# Nanobody substitutions against solanapyrone synthase

The target is the FAD-binding PCMH-type domain of bifunctional solanapyrone synthase from Alternaria solani.

Target sequence: APKNPACIYTPNDVKGVSLGVKVATFVQAKFAIRSGGHSPMEYFANIDGGVLISLAGIKTLEYNADTQTQRSGFGNLWQDVYRHVNAQGRTVVGGRTGSVGLALTLGGGLSHFSNAYGWAAQNVLSYEMVLADGSIVIASEEENSDLYFAVKAGANNFGIVTHIVQRTYPL

Starting nanobody, numbered sequentially along the chain: QLQLVESGGGLVQAGGSMRLSCAASGSIIDDAYGWHRQAPGKQRELVAAILERVIFYDDSVKGRFTISRDNTKNTVYLQMNSLKVEDTAVYYCAYMSLTGRPRIYWGQGTQVTVSS

Backbone model:
């Protein structure tokens, strides 16, 4: 059987992901999520005849000097994050392999790989997510905390993570 | 709250034509709207949708059905030609705001029966 989707949609921001989920639901299109980076399981990201929503375009990299935190989009690779944060004299705890996407390391993908990279999740302060109904939420210790701890523990069936905020450390 | 009222259903012979209308109580510009149908014992399925300028059709109705809108009347239409017995179903108008809350609003449905 063919393994190609009928359409690949690559939004640049969380609102675009939300719109894609809402549209797919409205027209009853099947969809799957694909993040950036290399994954041995990337064959499972493709669907027949549906919509593949690619997070590869969500390339946000923003350092907040007041809070010493890094906001990163799930279209980035760890090498992208490291280069950006290191330019600020800081670093983050992330994936050991620079060419690996944030989703593979942080549990936005398959749970087996999330366990291998669980220590990176300890430094995530918040997740920005699109839920199955298209709602955009922030999950943190202070807001939607049950969701925050579930995602941090590697659960991946609650929605689509588009951005994270991580604490940084001196380089 | 937006209200949707369908009309135009009824009985028609196979090969015939019918037009369904869905009057909306508010503006329908720049949102998603369309038609779904539910045959007895089956799940509700998409027939046709229009999202801004993009139009979708289920493969089973492509070439036979046409969705359109009249923004001055806040009305969405489904023109159904070359009707088949398999098209027999309750037809529901659907609406969703593309920028607002992620909720689909449904009309009450109108019965379309295609006889052989």
């Amino acid at each position: 059987a063919p393994k190609n989707p009928a359409c690949i949609y690559t939004p640049n921001d969380v609102k675009g992901v939300s719109l894609g989920v809402k549209v797919a639901t409205f027209v009853q299109a099947k969809f799957a999520i694909r993040s950036g980076g290399h994954s041995p399981m990337e064959y499972f990201a493709n669907i027949d005849g549906g919509v593949l929503i690619s997070l590869a375009g969500i390339k946000t990299l923003e350092y907040n000097a007041d809070t010493q935190t890094q906001r990163s989009g799930f279209g980035n690779l760890w090498q992208d994050v490291y280069r950006h944060v290191n330019a600020q004299g800081r670093t983050v705890v992330g994936g050991r392999t620079g060419s690996v996407g944030l989703a593979l390391t942080l549990g936005g993908g398959l749970s087996h790989f999330s366990n291998a990279y669980g220590w990176a999740a300890q430094n995530v302060l918040s997740y920005e997510m699109v839920l199955a109904d298209g709602s955009i939420v922030i999950a943190s210790e202070e807001e939607n905390s049950d969701l925050y701890f579930a995602v941090k523990a590697g659960a991946n069936n609650f929605g689509i993570v588009t951005h994270i905020v991580q604490r940084t450390y001196p380089l | 709250q937006l209200q949707l009222v369908e009309s135009g259903g009824g009985l028609v012979q196979a090969g015939g034509s019918m037009r369904l209308s869905c009057a909306a109580s508010g503006s329908i510009i720049d949102d998603a709207y369309g038609w779904h149908r539910q045959a007895p014992g089956k799940q509700r399925e998409l027939v046709a949708a229009i999202l801004e300028r993009v139009i979708f059709y289920d493969d089973s109705v492509k070439g036979r059905f046409t969705i359109s809108r009249d923004n001055t009347k806040n009305t969405v239409y489904l023109q159904m030609n070359s009707l088949k017995v398999e098209d027999t179903a309750v037809y529901y108008c659907a609406y969703m705001s593309l920028t607002g809350r992620p909720r689909i609003y449904w009309g009450q449905g109108t019965q379309v029966t295609v006889s052989s």

Every structure and binding outcome here is computed rather than measured.

## G34R and S97Q

What do G34R and S97Q do to the starting baseline, whose G34 grazes target F26 and whose S97 forms a backbone hydrogen bond to target K22?

Predicted affinity falls, and neither is kept. No reliable pose emerges, though arginine may crowd F26.

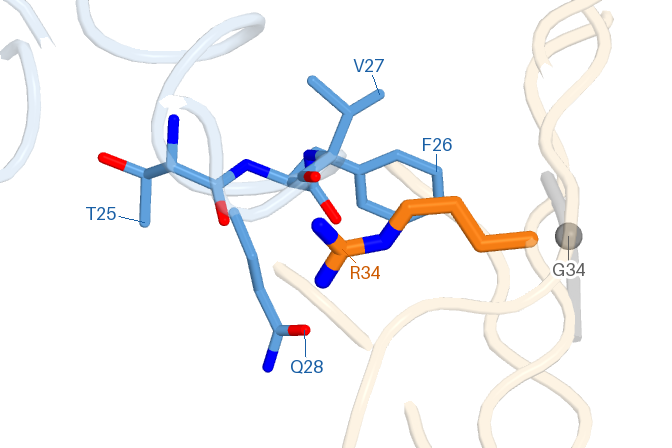
G34R overlaid on the baseline pose near target F26 and V27, with the old residue gray, the new orange and the target's blue. In every panel, a dashed line is a polar contact in that particular model; the text follows the consensus of the predictions, so the two can differ.

## A32G and I104V

Binder A32 and I104 both rest against target F26, so what follows from A32G with I104V?

The modelled interface deteriorates, and the baseline stays. The candidate's placement is uncertain, but either shortening could leave F26 less covered.

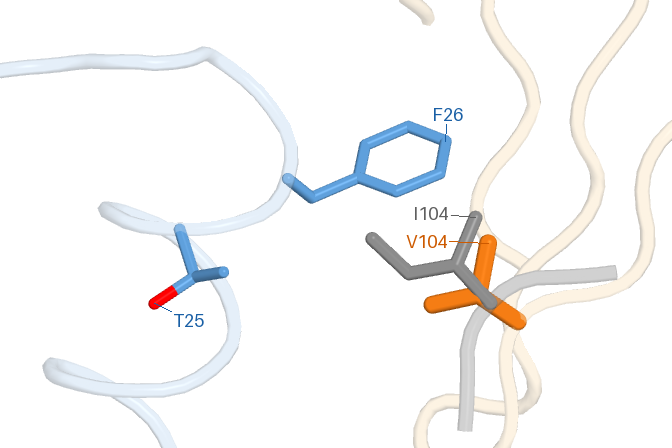
I104V overlaid on the baseline pose near target T25 and F26.

## G100L

How does G100L fare, replacing a CDR3 glycine with a backbone hydrogen bond to target K22?

It is predicted to be damaging and is dropped. Its contacts are unresolved; the loop may need glycine's flexibility.

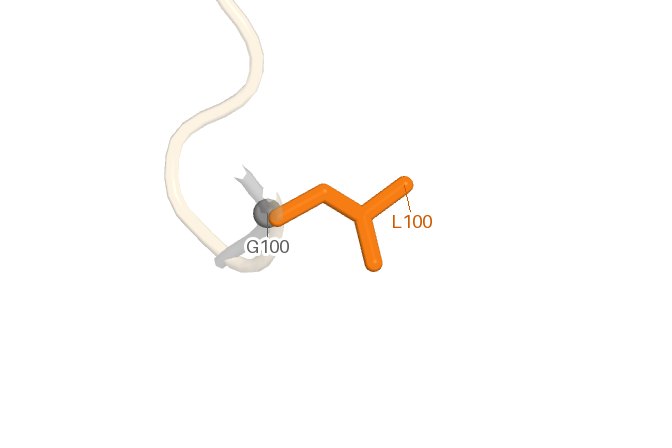
G100L, with no target residue near enough to draw.

## A49I

What happens with A49I, where a CDR2 alanine meets target F26?

Predicted binding is reduced, so alanine stays. No dependable pose results, but isoleucine may be too bulky here.

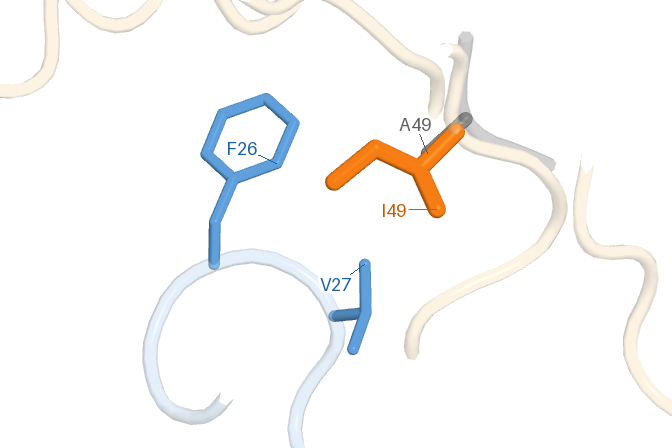
A49I overlaid on the baseline pose near target F26 and V27.

## L51H and I104M

What about L51H and I104M, at residues touching target V23 and F26 respectively?

Predicted affinity is lower, and both are discarded. With the geometry uncertain, either polar histidine or flexible methionine could be loosening a hydrophobic contact.

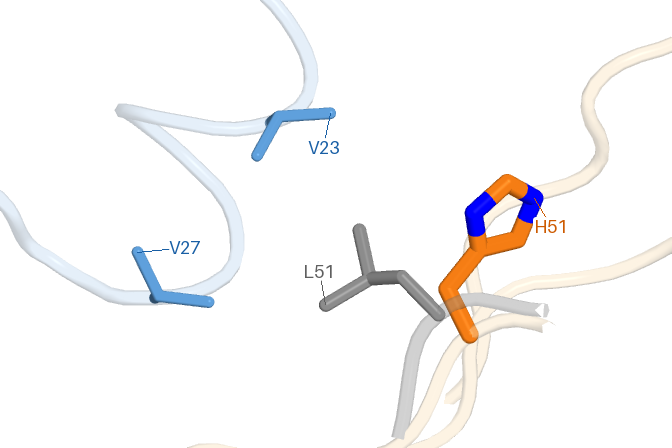
L51H overlaid on the baseline pose near target V23 and V27.

## A94D

Binder A94 lies against target F26, so what does A94D do?

The modelled interface deteriorates, and alanine remains. The pose is unsettled, but burying a charge beside a phenyl ring is probably costly.

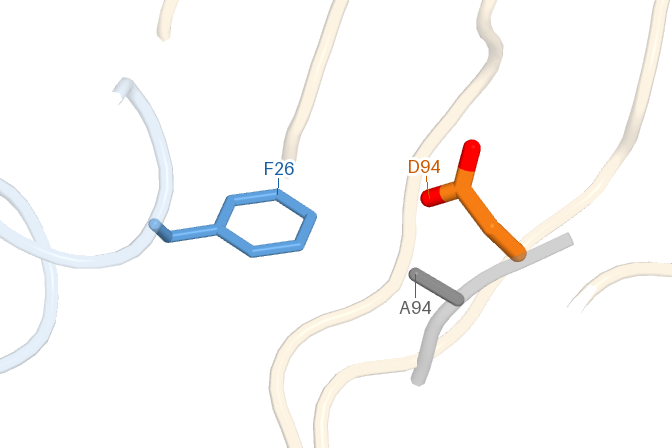
A94D beside target F26.

## I104A

How does I104A fare, trimming a CDR3 side chain that leans on target F26?

Predicted affinity falls, so isoleucine stays. The new contacts are unknown, though alanine may be too short to reach the ring.

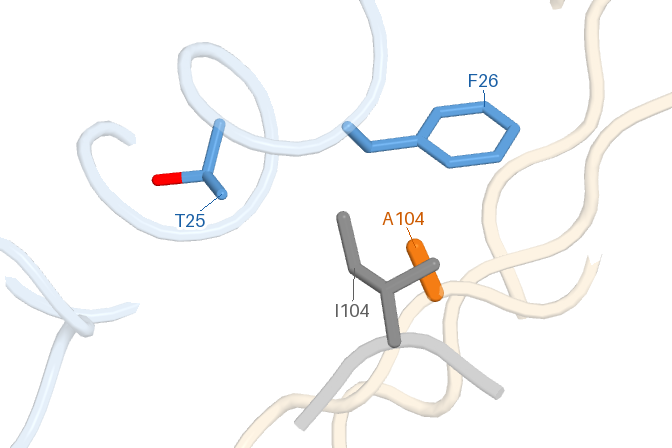
I104A near target T25 and F26.

## A49T and G100K

What if A49T alters a contact with target F26 while G100K replaces the glycine bonded to target K22?

The pair is predicted to be damaging and is dropped. No clear pose emerges. Both positions have already fared poorly with larger residues, so either could be responsible.

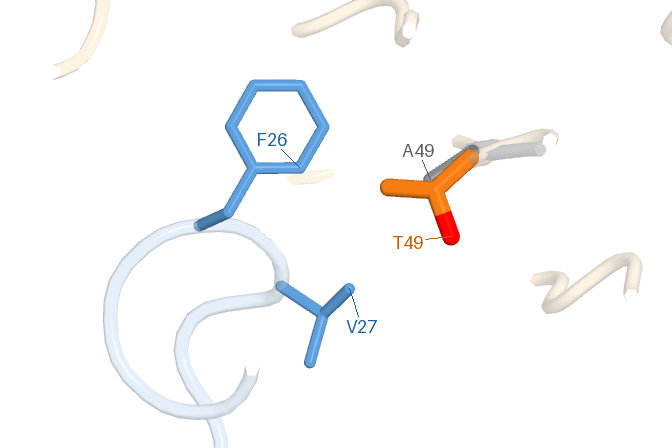
A49T overlaid on the baseline pose near target F26 and V27.

## A32V

What comes of A32V, enlarging the CDR1 alanine that touches target F26?

Predicted affinity rises, and A32V joins the baseline. Valine still meets F26 and probably fills the space better. Binder H36, F56 and L98 gain packing against target F26, V23 and K22 respectively. Meanwhile, binder L51 leaves V23, and binder S97 and P102 lose their hydrogen bond and packing, respectively, with K22.

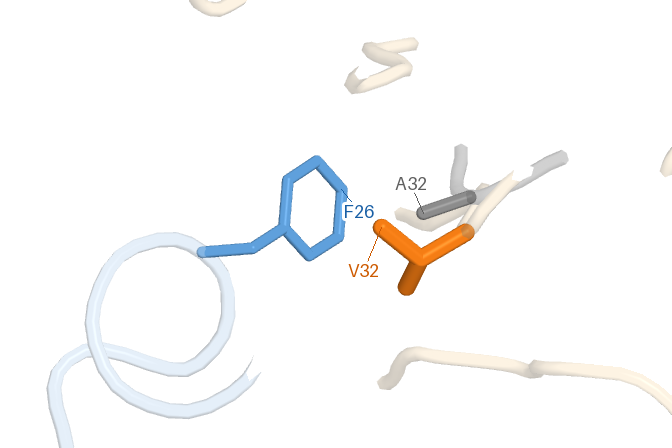
A32V beside target F26.

## Y95M and L98E

Binder Y95 skims target F26, while binder L98 touches target L19 and K22, with a backbone hydrogen bond to the latter. How do Y95M and L98E fare?

Predicted binding is reduced, and neither is kept. The arrangement is uncertain, but glutamate may sacrifice leucine's nonpolar packing despite the nearby lysine.

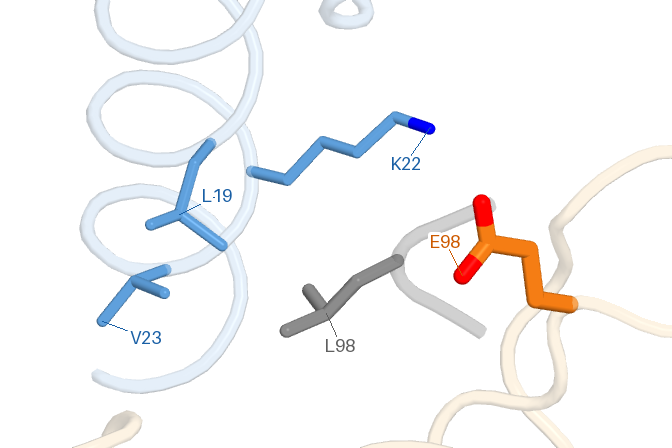
L98E overlaid on the baseline pose near target L19 and K22.

## V32R and M96D

What do V32R and M96D do, when both old residues contact target F26 and the methionine also meets target K22?

Predicted affinity falls sharply, and the baseline stands. No trustworthy pose results; either charge could disrupt the hydrophobic surroundings of F26.

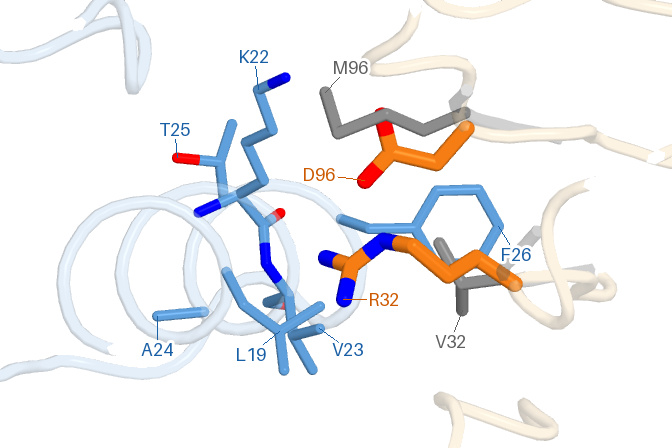
V32R and M96D overlaid on the baseline pose near target K22 and F26.

## Y95N

What follows from Y95N, at a tyrosine that only brushes target F26?

The modelled interface deteriorates badly, so tyrosine stays. The candidate cannot be placed reliably, and that slight contact does not explain the loss. Tyrosine may support the nanobody's own fold.

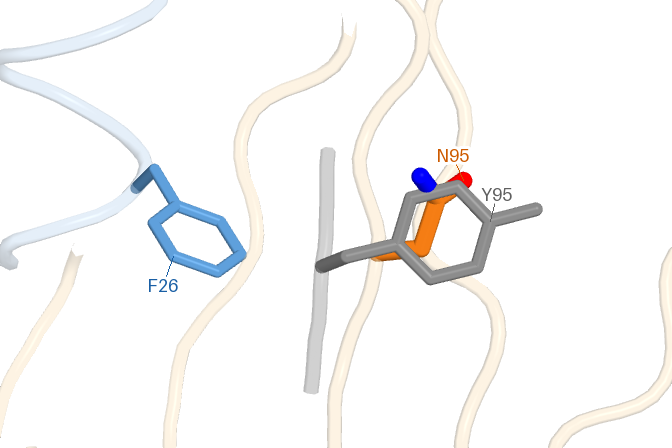
Y95N near target F26.

## L98W

How does L98W fare, replacing the CDR3 leucine that lies against target L19 and K22 and forms a backbone hydrogen bond to K22?

Predicted affinity is much higher, and L98W enters the baseline. The pose shifts, setting tryptophan against target T25 and D133. Binder V32 gains target K22 and V23, and binder L51 gains K22. Framework H36, R44 and L46 lose their hydrogen bonds to target F26 or Q28. The broad ring and new packing plausibly outweigh those losses.

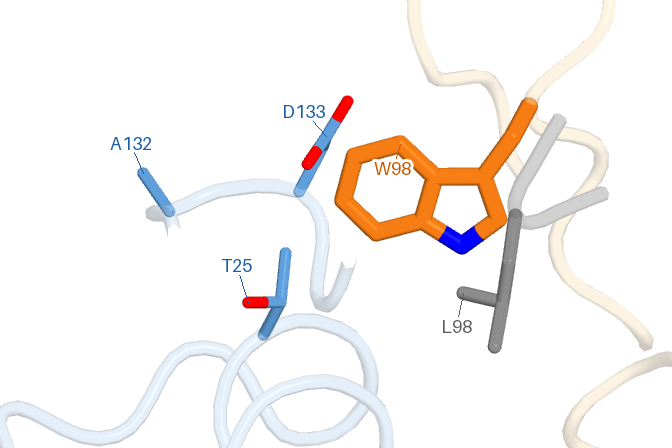
L98W near target T25 and D133, with the old binder overlaid on the new pose.

## L51M and M96Y

Binder L51 now touches target L19 and K22, and binder M96 touches target T25 and F26. What do L51M and M96Y bring?

Predicted binding is greatly reduced, and both are discarded. The contacts are unresolved, but tyrosine may crowd the target helix, or methionine may fit less snugly than leucine.

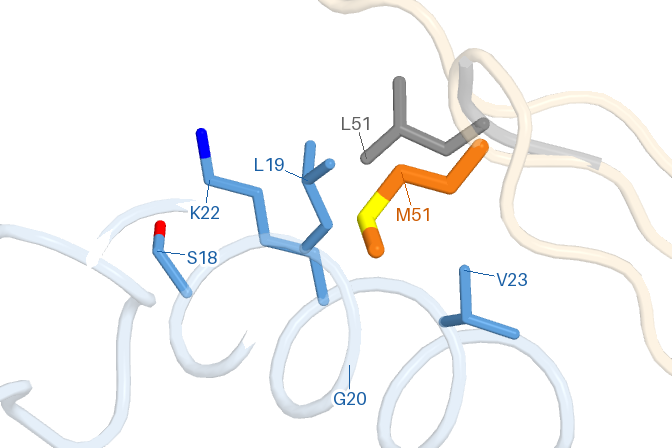
L51M overlaid on the baseline pose near target L19 and K22.

## G34F and V54I

What about G34F, at the edge of target F26, with V54I, where valine nestles against target Y9, L19 and V23?

The pair is predicted to be severely damaging and is dropped. No firm pose emerges, and added bulk at either site could push the proteins apart.

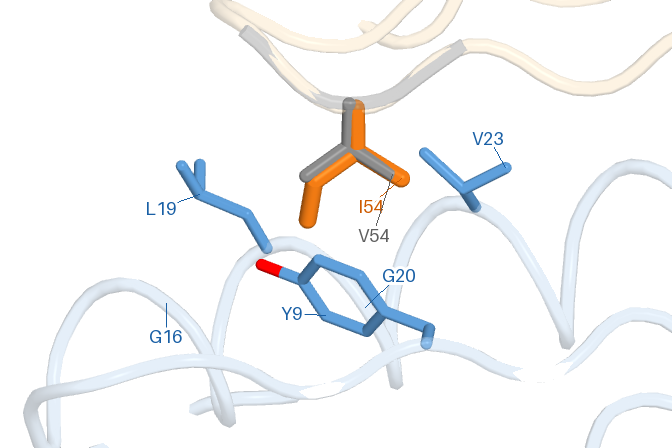
V54I overlaid on the baseline pose near target Y9, L19 and V23.

## W98F and I104K

What happens with W98F and I104K, where tryptophan meets target T25 and D133 and isoleucine meets target F26?

The modelled interface improves, and both join the baseline. F98 keeps tryptophan's partners and adds target K22. K104 lies along F26 and hydrogen-bonds to its backbone, while binder L46 also gains contact with F26. Lysine's hydrocarbon stem and polar tip may suit this spot, but neither substitution can be credited alone.

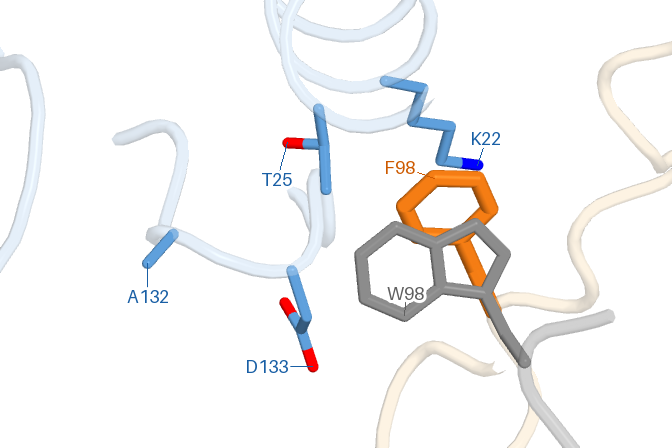
W98F near target K22, T25 and D133.

## E52Y and M96L

Binder E52 forms a salt bridge with target K15 and touches target L19, while binder M96 meets target T25 and F26. How do E52Y and M96L fare?

Predicted affinity is far lower, and neither is kept. Both new residues preserve the old packing partners, but the K15 salt bridge disappears and binder R53 loses L19. The lost charge pair is a likely cause, though M96L may contribute.

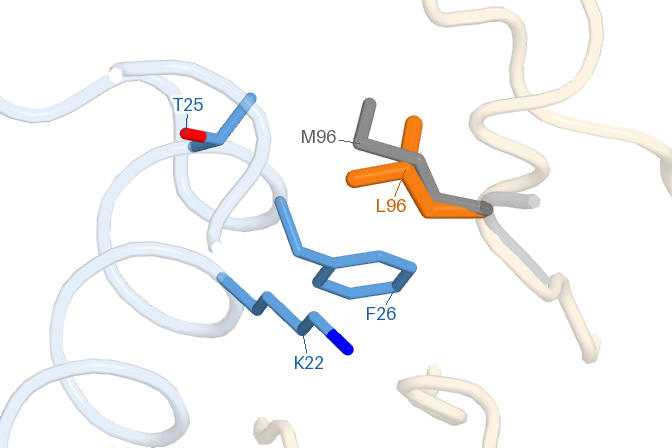
M96L near target K22, T25 and F26.

## A32V, L98F and I104K

Which candidate ranks highest overall?

The one carrying A32V, L98F and I104K has far higher predicted affinity than the start, with a moderately confident modelled interface.

Final sequence: QLQLVESGGGLVQAGGSMRLSCAASGSIIDDVYGWHRQAPGKQRELVAAILERVIFYDDSVKGRFTISRDNTKNTVYLQMNSLKVEDTAVYYCAYMSFTGRPRKYWGQGTQVTVSS

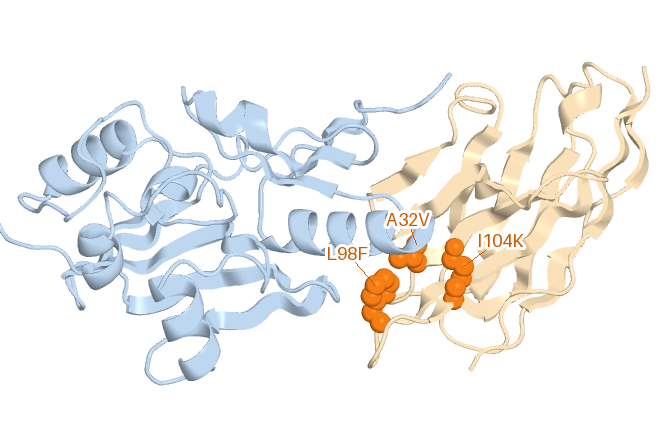
The final complex, with the target pale blue, the binder pale orange and the side chains from A32V, L98F and I104K as orange spheres.

What does this target want from a binder?

The predictions favor a largely hydrophobic cradle for target F26, built from binder V32, H36, L46, A49, A94 and M96, with K104 long enough to add packing and a backbone hydrogen bond. They also favor an aromatic residue at binder position 98, against target T25 and D133. In CDR2, nonpolar L51, V54 and F56 cover the target helix at L19, V23 and V27, while binder E52 and R53 pair with target K15 and D13.

On the binder, the predictions disfavor enlarging A49, putting aspartate at 94, swapping Y95 for asparagine, trimming 104 to alanine and replacing G100, all examined before the pose shift. Bulk at 34, charge at 32 or 96 and loss of the acid at 52 also look unfavorable, though that evidence comes only from paired substitutions.